# Substitutions in a nanobody against acylphosphatase

The target was acylphosphatase from Campylobacterota, possibly a single domain of the protein: MEWYRFIIHGRVQGVFYRKFVSQALMRKQIKGYIQNLPDDTVEVVVEIFDDDFDSVMKILKEGSPLSSIDEITYEIIDDAQFNTDGFEIRY

The starting binder was a nanobody (VHH), numbered here sequentially along its chain: QVQLVESGGGSVQPGGSLRLSCVVSGYGFTIHAMGWFRQVPGKGLEWVSGIKWDSGTKYYADSVKGRFTISQDNAKNTVYLQMNSLKPEDTAMYYCAAALKDPSTGKYQEYWGKGTQVTVSS

Predicted structure:
């Protein structure tokens, strides 16, 4: 199980992206968080098995009905400082 | 300060119609998008419809396409949802949501109304 950090580029702020993505990840009982970044991107950090990567990527690419995704980059990170019991939206 | 106020909810029989309204009030913002969501108690929030404020481009969930129509009145900062051919499964609390842009920072904030109940029952 690894911590993944995704950065989503596109029309992803002000289109309810965080709401749609968080609901989908919560349904899969995935731990982590999502937040808007100052550079108009969205950050998603999750603790998942490698087998979950494709399903998470599909959720991130689908986004919200009003969103448009240009690019998603990712990296595996060392232990996240945020030990949560679930998935949260950060503001 | 920003407020979203929904109205137009109520009880109807299957096949009936209702029109929801949502007014955005306050200063210091630009409306970017508005939408309607609904929730049945004990279940997750479901997106129903959305509209991009500048273009007027309209979006619908498959479950309501052809029955619901979203529209806007830019002069009144108001979004509407015309709901026709209502079914028992449309019963829910309907929430208005707005994505507002702060012109000074360029940042978006998403605001939610308190909801209006729609009940469809025989």
């Amino acid at each position: 199980m690894e911590w993944y950090r995704f950065i989503i580029h596109g029309r992803v702020q002000g289109v309810f992206y965080r709401k749609f993505v968080s609901q989908a990840l919560m349904r899969k009982q995935i731990k982590g968080y999502i937040q808007n970044l100052p550079d108009d991107t969205v950050e998603v950090v999750v603790e998942i098995f490698d087998d979950d990567f494709d399903s998470v990527m599909k959720i991130l690419k689908e986004g919200s009905p009003l969103s448009s995704i240009d690019e998603i980059t990712y990296e595996i990170i060392d232990d996240a400082q945020f030990n949560t019991d679930g998935f949260e939206i950060r503001y | 300060q920003v407020q979203l106020v929904e109205s137009g909810g109520g009880s109807v029989q299957p096949g009936g119609s209702l029109r929801l309204s949502c007014v955005v009030s306050g200063y210091g913002f630009t409306i970017h998008a508005m939408g309607w969501f609904r929730q049945v108690p004990g279940k997750g929030l479901e997106w129903v419809s959305g509209i991009k404020w500048d273009s007027g481009t309209k979006y619908y969930a498959d479950s309501v396409k052809g029955r619901f129509t979203i529209s806007q009145d830019n002069a009144k900062n108001t979004v509407y949802l015309q709901m026709n051919s209502l079914k028992p499964e449309d019963t829910a609390m309907y929430y208005c949501a707005a994505a507002l842009k702060d012109p000074s920072t360029g940042k978006y904030q998403e605001y939610w109304g308190k909801g209006t109940q729609v009940t469809v029952s025989s």

All structures and binding effects described here were computed, not measured in a laboratory.

## Variant 1: Y108E

Y108, in the binder's CDR3 loop, rested against target Q13 and G14 and was replaced with glutamate. By the model, the variant was less likely to bind, so the starting design remained the template, the best design so far. No reliable binding arrangement emerged, although losing the ring's packing may have contributed.

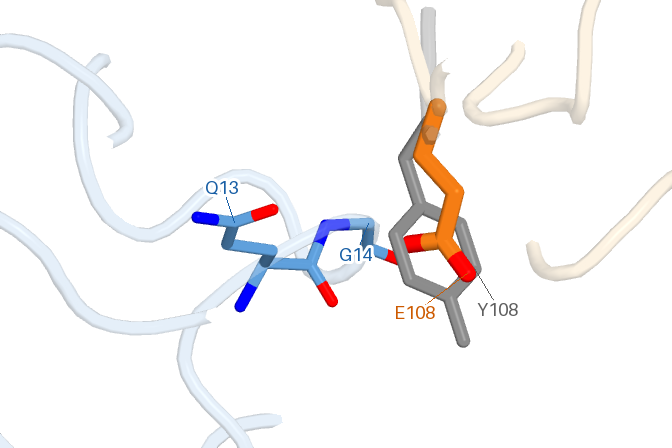
Y108E beside target Q13 and G14, with the old side chain gray, the new one orange and target residues blue. Dashes in these pictures mark polar contacts in a single prediction; the discussion ignores those that don't recur across predictions.

## Variant 2: A33T

A33 in CDR1, which only grazed target G14, F16 and L66, became threonine. The modelled interface was essentially no better or worse, and the template was kept. T33 formed a hydrogen bond to the target's G14 backbone, a gain perhaps offset by the cost of removing water from the polar groups.

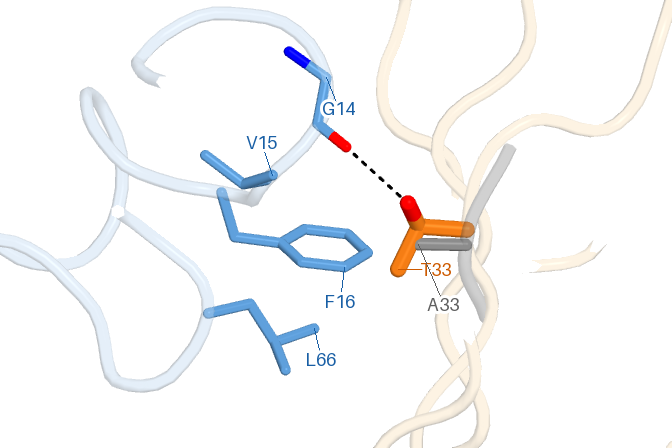
A33T with target G14, V15, F16 and L66.

## Variant 3: E110A

Alanine replaced E110 in CDR3, which lay against target F16 and hydrogen-bonded to its backbone. The substitution was predicted to destabilize the complex greatly and was dropped. The binder could not be placed with confidence. Alanine may have been too small to preserve the packing, and it offered no polar group.

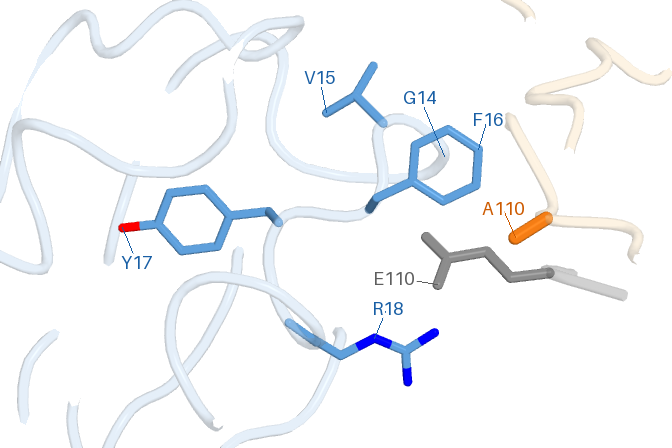
E110A with the target stretch from G14 to R18.

## Variant 4: A99Y

A99 in CDR3, whose methyl group sat against target G14 and F16, became tyrosine. This variant was far inferior by the score and was discarded. It yielded no dependable structure, but a plausible explanation is that the ring needed more room than the site offered.

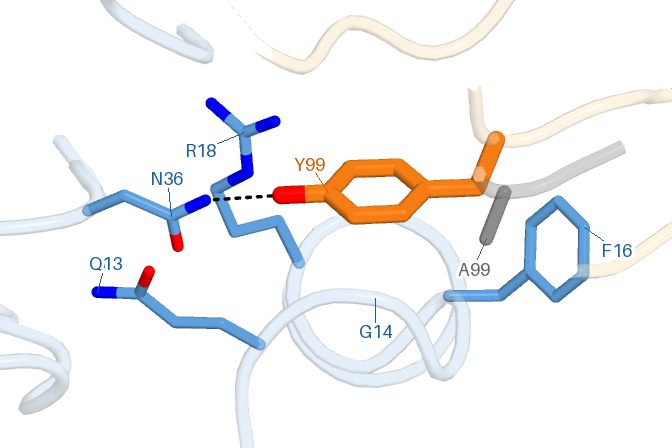
A99Y with target Q13, G14, F16, R18 and N36.

## Variant 5: E110D

Binder E110, with its packing and hydrogen bond at target F16, was shortened by one methylene to aspartate. The modelled interface improved, and this variant became the template.

D110 still touched target F16 but lacked the hydrogen bond, and binder F37 also lost contact with F16. The contacts therefore did not explain the gain. Taken with E110A, the result suggested that a compact acidic group suited this position and that the hydrogen bond itself was dispensable.

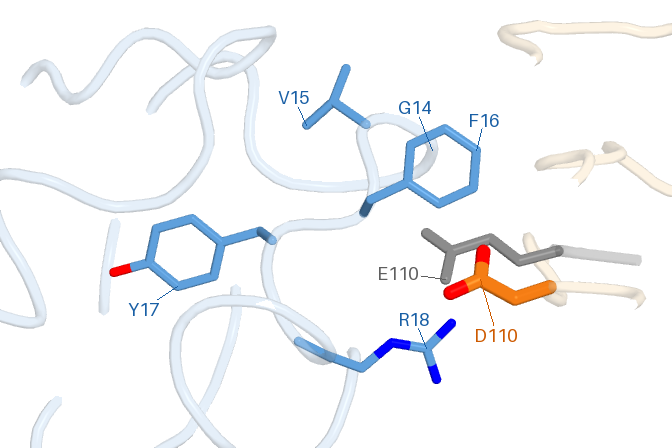
E110D with target G14, V15, F16, Y17 and R18.

## Variant 6: A99N

Asparagine took the place of binder A99, next to target G14 and F16. The model rated this variant much less likely to bind, and alanine stayed. Its position on the target was uncertain. Even a modestly larger side chain may have crowded the site, or the amide may have lacked polar partners.

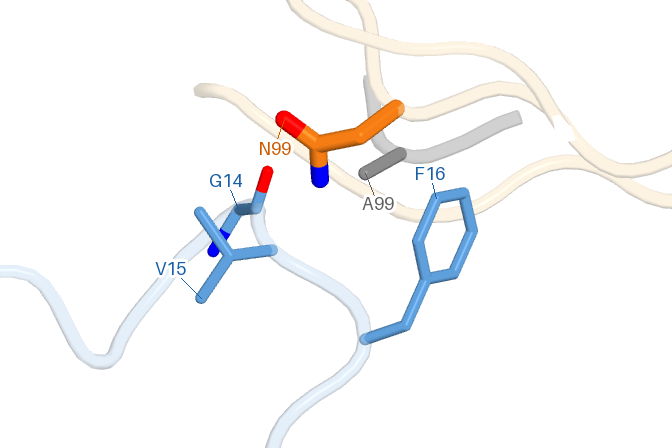
A99N with target G14, V15 and F16.

## Variant 7: K52L

K52 in CDR2 was changed to leucine. In the template, the lysine touched target L66 and hydrogen-bonded to its backbone, while lying near the positive charge of target R11. The substitution was predicted to stabilize the complex and was carried forward.

L52 made packing contacts with both R11 and L66, and binder H32 gained a hydrogen bond to the target's G14 backbone. Leucine probably relieved charge repulsion while supplying a nonpolar surface suited to L66 and the hydrocarbon portion of R11.

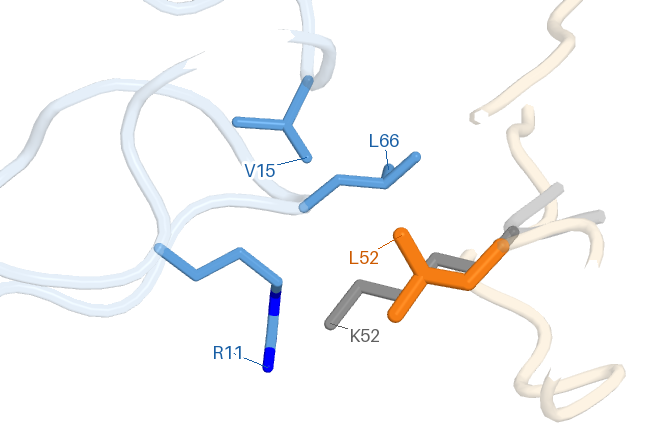
K52L with target R11, V15 and L66.

## Variant 8: Y108E

Glutamate replaced binder Y108 in a template now carrying L52 and D110. Here the tyrosine touched target Q13 and G14, and its backbone hydrogen-bonded to target R18. The variant was about level by the score and was not adopted.

E108 kept the backbone bond and the G14 packing. It added a salt bridge to target R18 and hydrogen bonds to target N36 and the G14 backbone, while binder Q109 reached target Y91. The Q13 contact and binder H32's hydrogen bond were lost, possibly cancelling these gains. The contrast with variant 1 showed that a substitution's predicted effect can depend on the surrounding sequence.

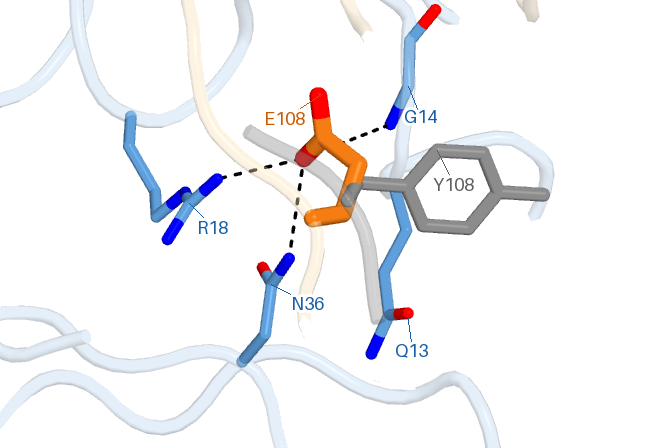
Y108E with target Q13, G14, R18 and N36.

## Variant 9: Y108W

Binder Y108, still contacting target Q13, G14 and R18, was changed to tryptophan. The modelled interface deteriorated sharply, leaving the template unchanged. W108 lay against Q13 and G14, but its backbone no longer bonded to R18. The larger ring may have shifted the loop out of position.

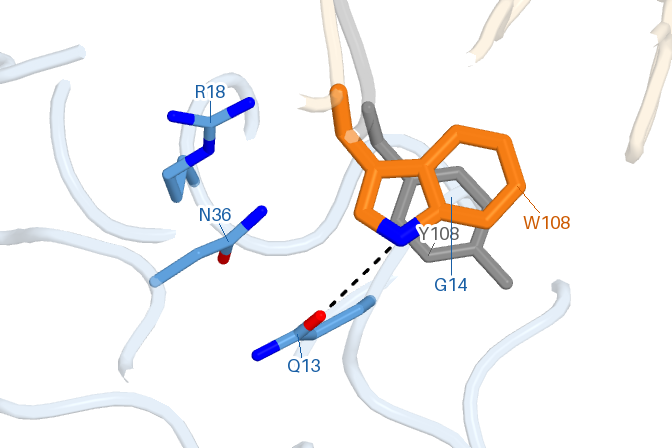
Y108W with target Q13, G14, R18 and N36.

## Variant 10: H32M, A33S and Y108E

This variant combined H32M and A33S in CDR1 with Y108E in CDR3. H32 had touched target G14 and bonded to its backbone, A33 had brushed target G14, F16 and L66, and Y108 had contacted target Q13, G14 and R18. The combination was superior by the score and became the template.

M32 retained the packing against G14, while S33 now hydrogen-bonded to its backbone. E108 made the same contacts as in variant 8. Elsewhere, binder Y59 gained a hydrogen bond to target R11, and binder Q109 met target Y91. Serine may have replaced the bond that H32 lost in variant 8, but no single substitution could be credited.

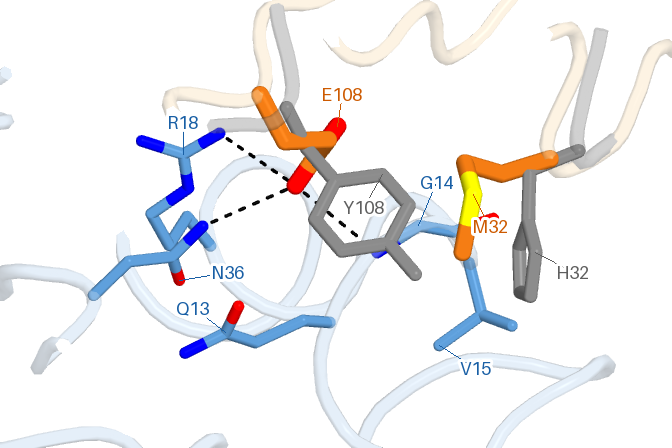
Y108E and H32M with target Q13, G14, V15, R18 and N36.

## Variant 11: A99R

Binder A99, against target G14 and F16, became arginine. Strong destabilization of the complex was predicted, and the variant was set aside. With no trustworthy arrangement to inspect, bulk was the likeliest cause, perhaps compounded by a positive charge near target R18.

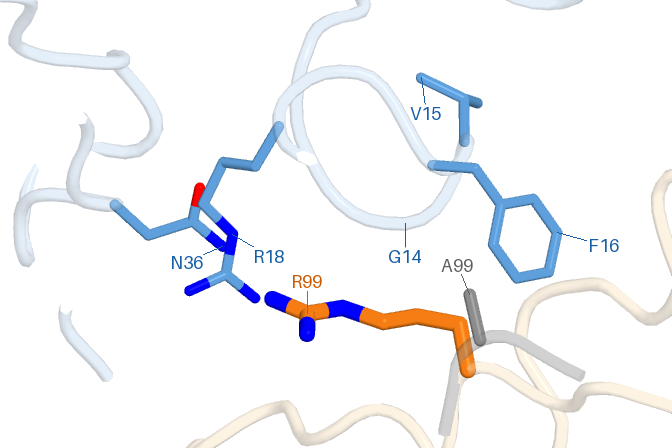
A99R with target G14, V15, F16, R18 and N36.

## Variant 12: L52K

Binder L52, which leaned on target R11 and L66, was returned to lysine. Binding became less likely, by the model, so leucine was retained. K52 recovered its hydrogen bond to the L66 backbone but again placed a positive charge near R11, and binder Y59 lost its bond to that arginine. This supported charge repulsion as the explanation for variant 7.

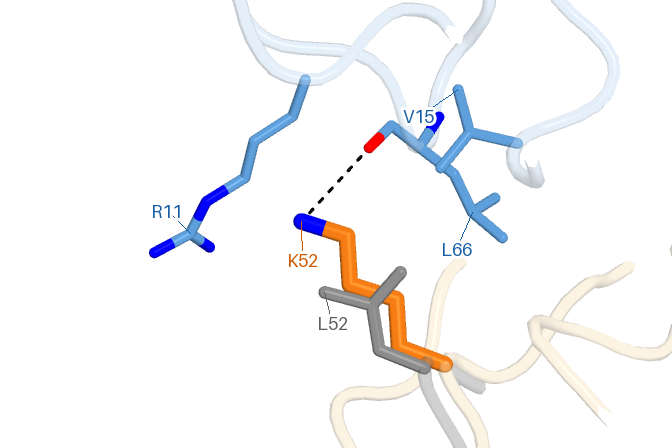
L52K with target R11, V15 and L66.

## Variant 13: L52A, K107R and E108D

The binder received L52A, K107R and E108D together. L52 had touched target R11 and L66, K107 in CDR3 had skimmed target Y91, and E108 had engaged target G14, R18 and N36. The modelled interface deteriorated, and none of the substitutions was kept.

A52 scarcely reached R11 and L66, and binder Y59 lost its bond to R11. R107 remained marginal. D108 preserved the polar interactions but lost the packing against G14. Reduced packing by the two shortened side chains was a plausible cause, though their effects were not separated.

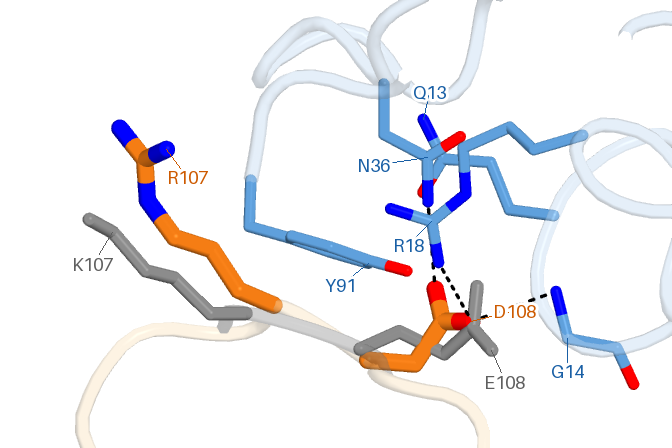
E108D and K107R with target Q13, G14, R18, N36 and Y91.

## Variant 14: Y59V

Valine replaced Y59 in CDR2, which hydrogen-bonded to target R11 and rested on target L66. Predicted stability hardly changed, and the template stood. V59 touched target P65 and L66 without bonding to R11, and binder W47 lost its L66 contact. Binder D54 formed a salt bridge with R11 and binder F37 reached target K19, which may have compensated.

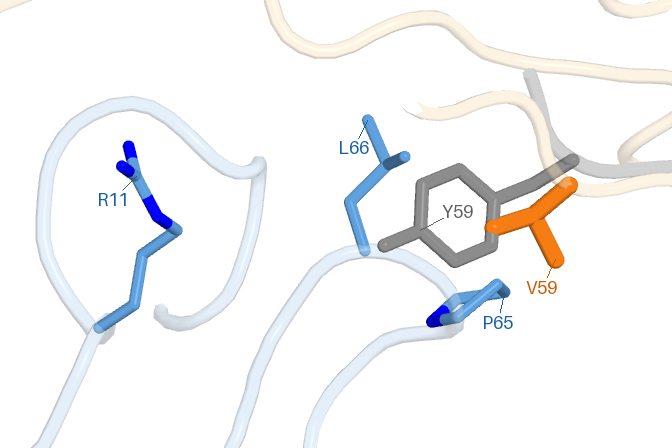
Y59V with target R11, P65 and L66.

## Variant 15: A99Y

Tyrosine replaced binder A99, beside target G14 and F16, in the template containing E108. By the score, the result was far inferior, and it was rejected.

Y99 kept both contacts and hydrogen-bonded to target R18. However, binder E108 lost its salt bridge and backbone bond to R18, along with its G14 packing. The ring apparently disturbed its neighbours, consistent with crowding as the common problem for every replacement tried at position 99.

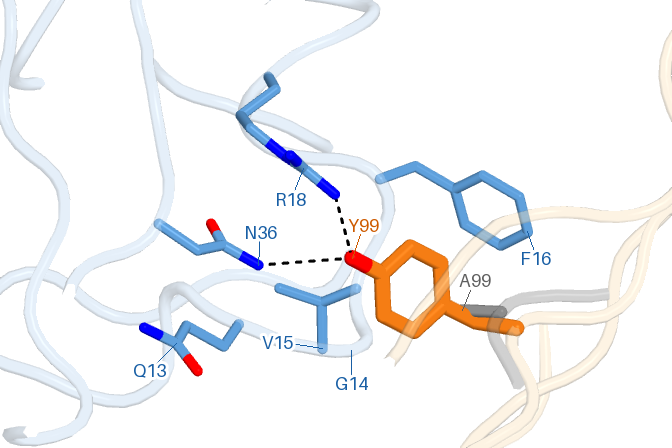
A99Y with target Q13, G14, V15, F16, R18 and N36.

## Variant 16: Y59S

Binder Y59, in contact with target R11 and L66, was reduced to serine. The model found the variant about as likely to bind as the template, which was retained. S59 touched target P65 instead. As with valine, binder D54 paired with target R11 and binder F37 met target K19, probably making up for the missing tyrosine.

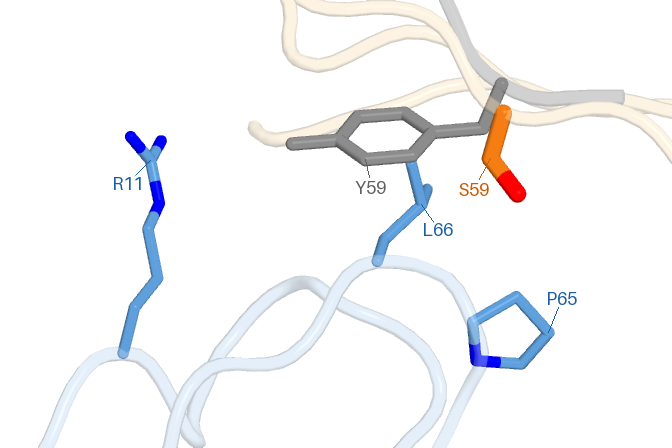
Y59S with target R11, P65 and L66.

## The final design

The best design overall was variant 10: QVQLVESGGGSVQPGGSLRLSCVVSGYGFTIMSMGWFRQVPGKGLEWVSGILWDSGTKYYADSVKGRFTISQDNAKNTVYLQMNSLKPEDTAMYYCAAALKDPSTGKEQDYWGKGTQVTVSS

It carried H32M, A33S, K52L, Y108E and E110D. By the model, it was far more likely to bind than the starting nanobody, and its interface was predicted with confidence.

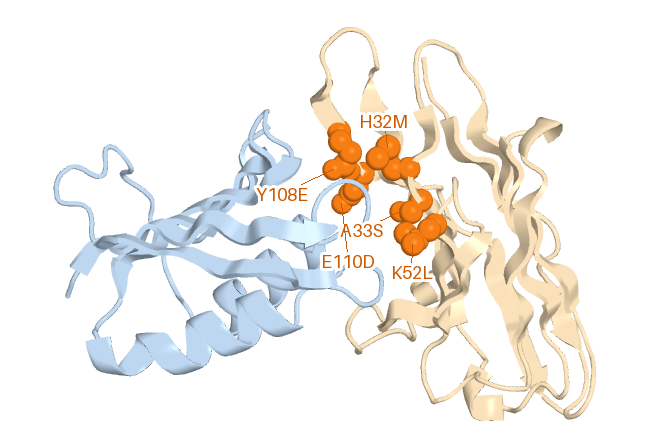
The final complex, with the target pale blue, the binder pale orange and side chains that differ from the start as orange spheres.

## What this target wants from a binder

The predictions favored a close fit around target G14 and F16. Binder position 99 did best as alanine, and position 110 preferred aspartate to glutamate, with alanine far worse than glutamate. Glutamate at 108 linked target G14, R18 and N36, but was favored only when introduced with M32 and S33, which supplied packing and a hydrogen bond at G14.

Near target R11 and L66, the predictions favored an uncharged, nonpolar leucine at binder position 52, while position 59 accepted tyrosine, valine or serine. Other binder contacts were never varied: A97 met target F16, Q109 met target Y91, and framework residues F37, W47 and W112 together covered target K19, F20, P65 and L66.

The predictions argued against enlarging binder position 99, placing tryptophan at 108 or putting a positive charge at 52. They also cautioned against judging a substitution by a new hydrogen bond alone, without checking what its neighbours lost.